Interviewer: What surface does the antibody Fv cover on this four helix bundle protein from Clostridia?

Designer: A helical face where charged and polar side chains mingle with a few hydrophobic ones. Every structure and binding effect here is a computer prediction, with nothing measured.

Interviewer: The target sequence is: MKPSPLRDKSASFAKSIILATRAMRENHIESALTNQLLRCGTSVGANIHEAQFAQGGRDFVAKLDISLKECNECEYWLNLLKETDSIAESDYKDLMNQCTELRRMLLSSINTMKSKDSQ

The starting Fv is: VH: QVQLKESGPGLVAPSQSLSITCTVSGFSLTDYFVHWVRQPPGKGLEWLGVIFASGLPFYNSALMSRLSINRDNSKSQVFLKLNSLQTDDTAIYYCARESEPQLVGLAYWGQGTLVTVSA VL: DIQMTQSPASLSASVGETVTITCRASENIYNELAWYQHKQGKSPQLLVYNANNLAEGVPSRFSGSGSGTQFSLKINSLQPEDFGSYYCQHLGAGPSTFGGGTKLEIK

Numbering runs sequentially along each chain. Binder residues carry VH or VL, and the rest are the target's. I only have budget for mutants that improve binding. Does VH E98->W qualify?

Designer: It doesn't; predicted binding drops sharply. VH E98, in CDR-H3, forms a salt bridge with R104. Tryptophan removes the charge and adds bulk, and either may be why the mutant has no reliable placement on the target.

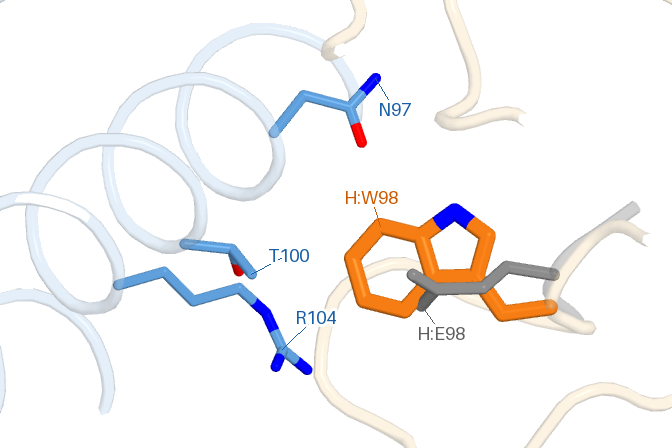
VH E98->W near N97, T100 and R104, with the old side chain gray, the new one orange and target residues blue. Dashes in these pictures mark polar contacts in a single prediction; only those that persist from model to model count as bonds in the text.

Interviewer: Is the binder worse after VH F33->P?

Designer: Yes, it is predicted to bind far worse. This CDR-H1 ring lies against N97, T100 and R104. With proline, no convincing complex emerges, perhaps because it offers less surface and constrains the backbone.

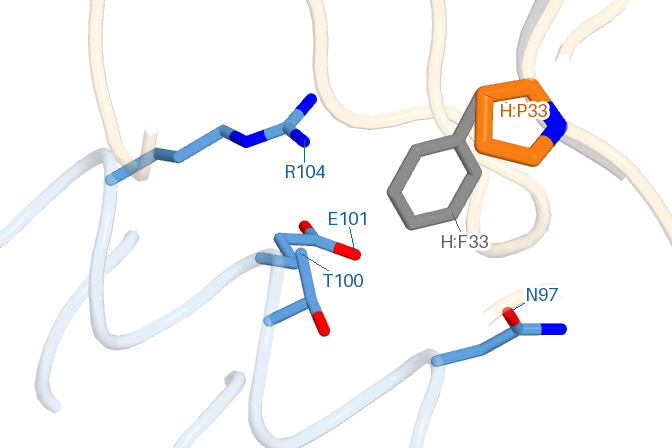
VH F33->P laid onto the earlier pose, with N97, T100, E101 and R104.

Interviewer: Is VH P101->E a stronger binder than the best design so far?

Designer: No, weaker in the model. The CDR-H3 proline rests on K93 and M96. Glutamate keeps both contacts and adds a salt bridge to K93, but VH Y32 loses its hydrogen bond to that lysine. Since VH E100 already pairs with K93, another acid may add little.

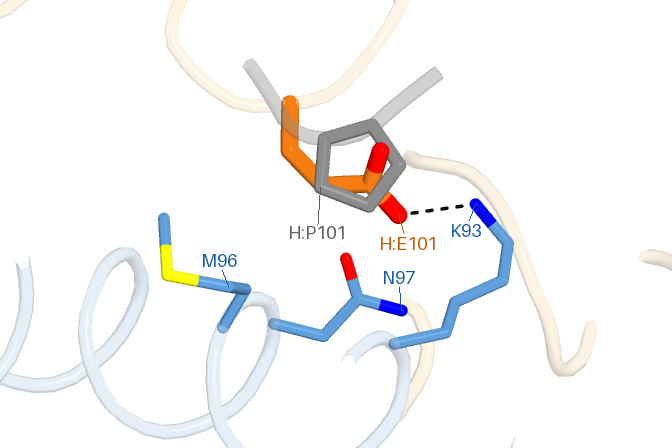
VH P101->E with K93, M96 and N97.

Interviewer: Would you estimate that VH L56->S improves, impairs or maintains binding?

Designer: It is predicted to improve it, so the replacement stays. In CDR-H2, leucine touches K9 and M105, whereas serine hydrogen-bonds to K9. A small hydroxyl probably suits the lysine's charged tip better than a hydrocarbon does.

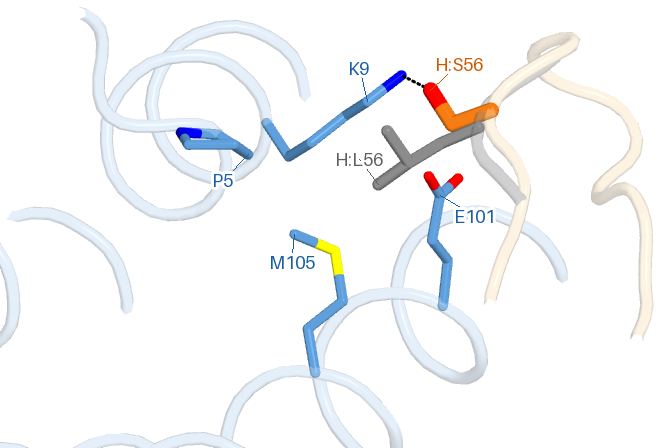
VH L56->S with P5, K9, E101 and M105.

Interviewer: Does VH F52->I earn a place in my budget?

Designer: It doesn't; computed binding falls steeply. This CDR-H2 phenylalanine presses against E101 and R104, and with isoleucine the binding position becomes uncertain. A branched hydrocarbon apparently cannot replace a flat ring beside arginine.

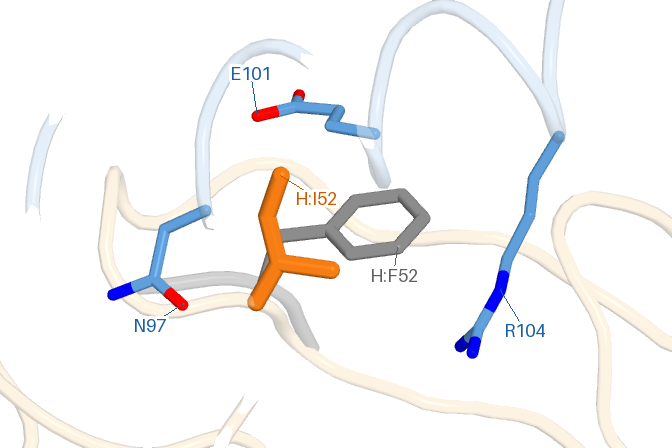
VH F52->I laid onto the earlier pose, with N97, E101 and R104.

Interviewer: Does VL A93->S make a worse binder than the best design so far?

Designer: No, predicted binding is about the same. Both small side chains touch L107 from CDR-L3, and the hydroxyl finds no new partner on the target. Alanine stays.

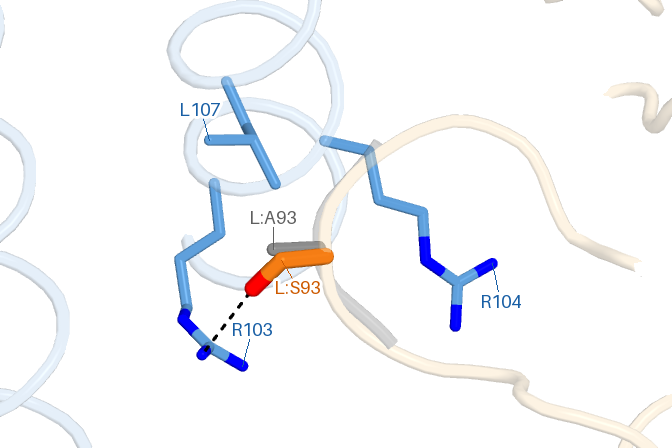
VL A93->S with R103, R104 and L107.

Interviewer: Is the VL L91->Y mutant stronger?

Designer: No, it is modelled as much weaker. The CDR-L3 leucine nestles against R104. Tyrosine trades that for a backbone hydrogen bond to R104, while VH P101 loses contact with M96. The larger ring may disturb the neighbouring loop.

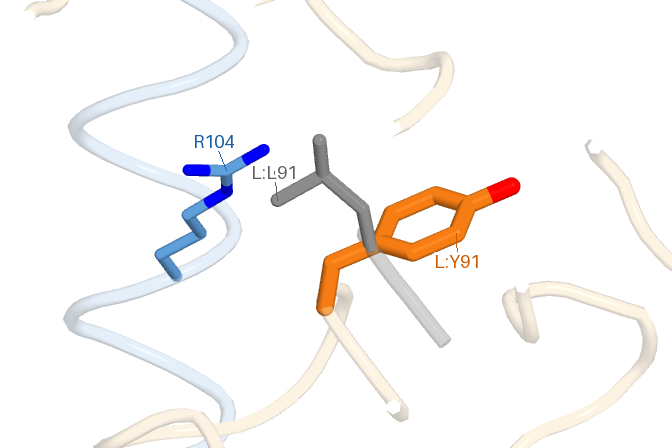
VL L91->Y with R104.

Interviewer: What is your estimate for VH Y32->T?

Designer: It likely impairs binding, by the prediction. This CDR-H1 tyrosine leans on K93 and hydrogen-bonds to it, while threonine only grazes N97. The VH E100 salt bridge and VH P101 contact with K93 also vanish, suggesting that tyrosine holds the lysine in place.

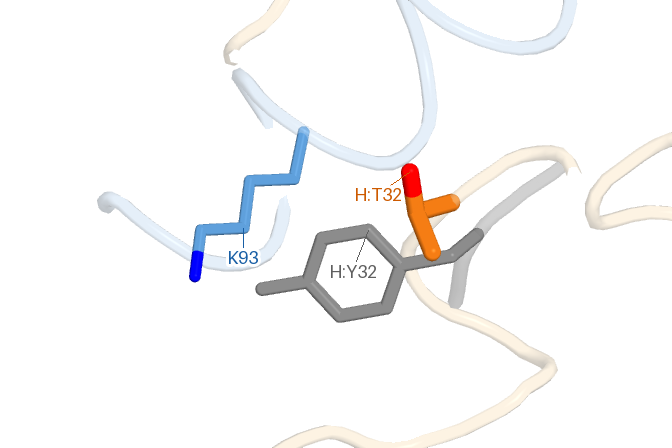
VH Y32->T with K93.

Interviewer: Does VH Y32->I qualify as an improvement?

Designer: It doesn't; expected binding goes far down. Isoleucine also just brushes N97, and the same K93 contacts disappear. VH P101 additionally leaves M96, though it gains a backbone hydrogen bond to R104. Both replacements seem to lack tyrosine's reach.

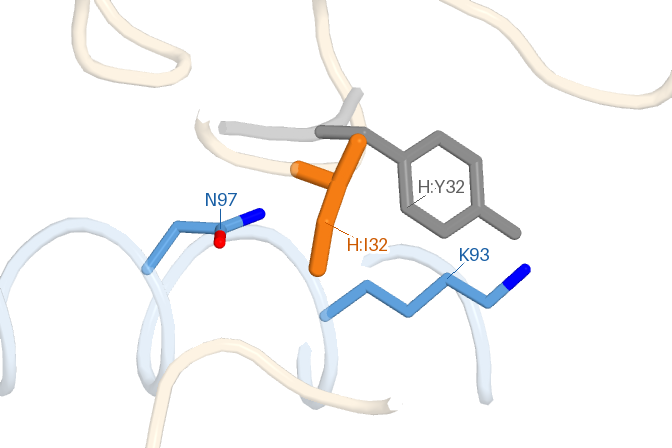
VH Y32->I with K93 and N97.

Interviewer: Is binding worse with VH F52->S?

Designer: Yes, far worse in the prediction. Serine touches and hydrogen-bonds to E101 but gives up the ring's contact with R104. VH S56 also bonds to E101, VH F58 shifts from S108 to E101 and M105, and VH Y32 stops resting on K93. The new contacts apparently cannot make up for the ring.

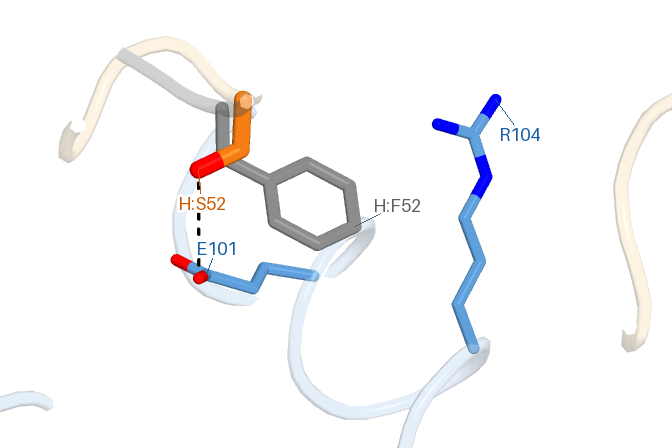
VH F52->S with E101 and R104.

Interviewer: Does VH S54->Q bind more strongly than the best design so far?

Designer: No, it is computed to be weaker. This CDR-H2 serine hydrogen-bonds to both K9 and E101. The longer glutamine instead bonds to D94 and touches Q98, which seems a poor exchange.

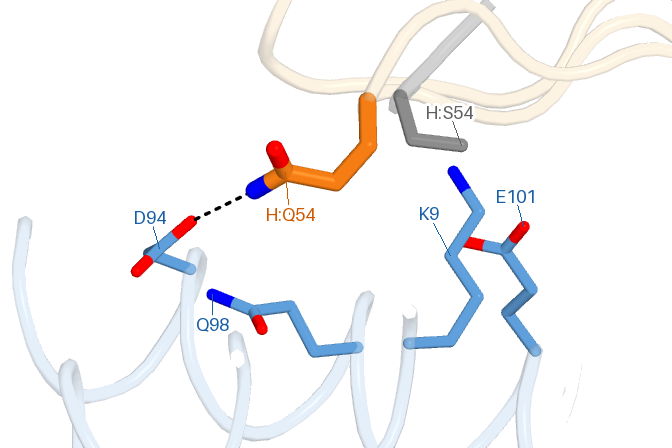
VH S54->Q with K9, D94, Q98 and E101.

Interviewer: And does VH S54->G improve, impair or maintain binding?

Designer: It is expected to impair it. Glycine keeps no lasting target contact, and VH Y32 no longer leans on K93. Both replacements here lose the bonds to K9 and E101, which points to the value of serine's short hydroxyl side chain.

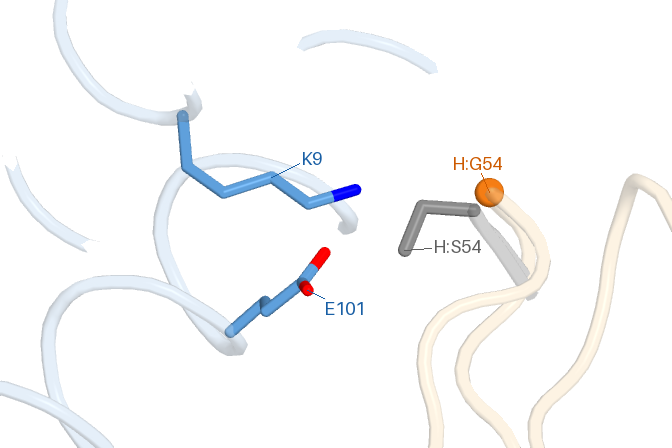
VH S54->G with K9 and E101.

Interviewer: Is VL Y30->R worth my budget?

Designer: It is; predicted binding goes up, and it is carried forward. The CDR-L1 tyrosine has no consistent target contact. Arginine reaches a hydrogen bond with N72 and a salt bridge with E75, which probably outweigh the nearby positive charge of R103.

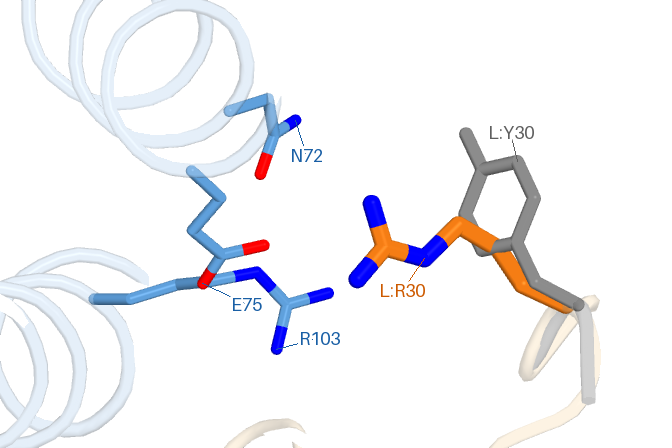
VL Y30->R with N72, E75 and R103.

Interviewer: Is the binder worse after VL E32->D?

Designer: No, it is predicted to bind better, and this becomes the best design so far. Either acid forms a salt bridge from CDR-L1 to R103. With aspartate, VL R30 also settles against R103, although VH Y32 loses its packing on K93 and VL G92 a backbone hydrogen bond to R104. The shorter acid may fit better between the arginines, but the contacts don't fully explain the gain.

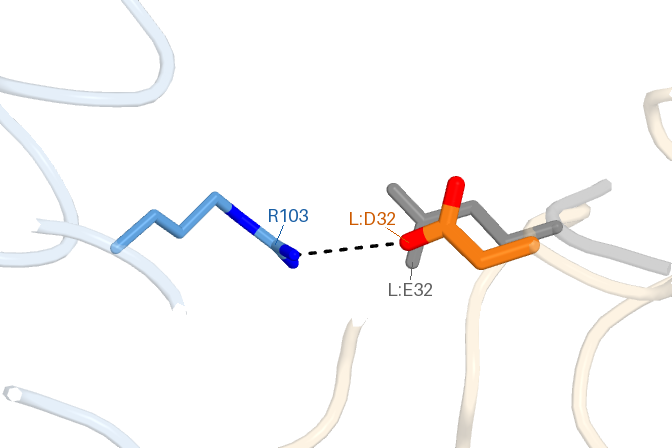
VL E32->D with R103.

Interviewer: Is the VL G92->K mutant a stronger binder?

Designer: No, it is modelled as equivalent, so glycine stays. The CDR-L3 glycine's backbone hydrogen-bonds to R103. Lysine loses that bond and brings a like charge near R103, but touches L107. VL E27 gains a hydrogen bond to N111, while VH F52 loses contact with R104 and VL R30 its packing on R103. Gains and losses seem to cancel.

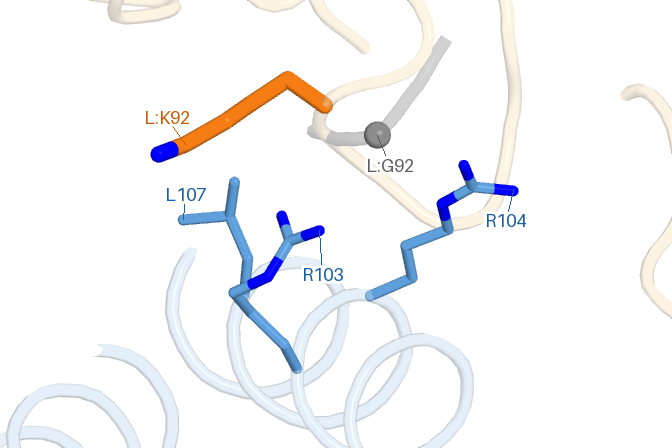
VL G92->K with R103, R104 and L107.

Interviewer: How would you estimate the effect of VH F52->N?

Designer: It is predicted to impair binding severely. Phenylalanine's contacts with E101 and R104 give way to a complex that cannot be placed with confidence. Hydrophobic, hydroxyl and amide replacements all fare badly here, so the ring itself probably matters.

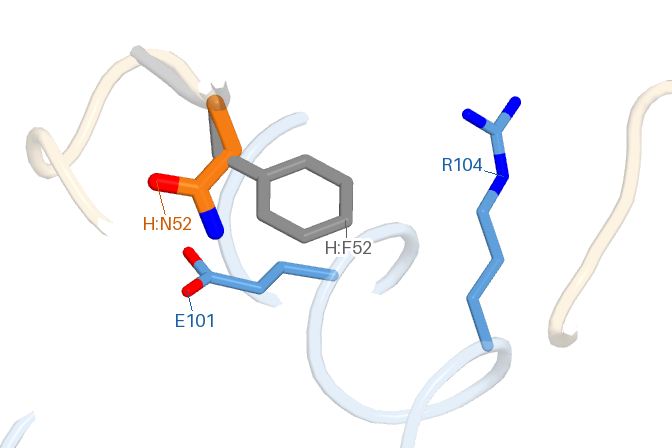
VH F52->N laid onto the earlier pose, with E101 and R104.

Interviewer: Which design is best overall?

Designer: The one with VH L56->S + VL Y30->R + VL E32->D. It is predicted to bind far better than the start, with a confidently modelled interface. Its sequence is: VH: QVQLKESGPGLVAPSQSLSITCTVSGFSLTDYFVHWVRQPPGKGLEWLGVIFASGSPFYNSALMSRLSINRDNSKSQVFLKLNSLQTDDTAIYYCARESEPQLVGLAYWGQGTLVTVSA VL: DIQMTQSPASLSASVGETVTITCRASENIRNDLAWYQHKQGKSPQLLVYNANNLAEGVPSRFSGSGSGTQFSLKINSLQPEDFGSYYCQHLGAGPSTFGGGTKLEIK

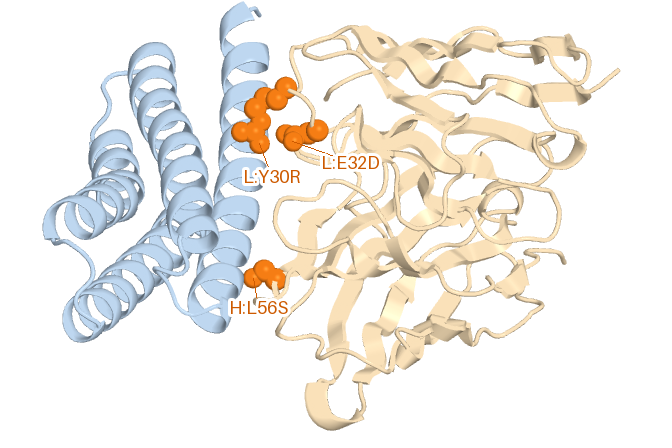
The whole final complex, with the target pale blue, the binder pale orange and the side chains that differ from the start as orange spheres.

Interviewer: So what does this target want from a binder?

Designer: Around R104, the predictions favor an acid at VH 98, an aromatic ring at VH 52 and leucine at VL 91, with VH F33 covering N97 and T100. At K93 they favor VH Y32 and VH P101, alongside the VH E100 salt bridge. Short hydroxyl side chains at VH 54 and 56 suit K9, with the first also serving E101. Arginine at VL 30 suits N72 and E75, and aspartate at VL 32 suits R103. VL 92 and 93 tolerate the replacements tried, without gain.

The predictions argue against removing the rings at VH 32, 33 and 52, adding bulk at VH 98 or VL 91, and buying a new polar bond at the cost of established contacts.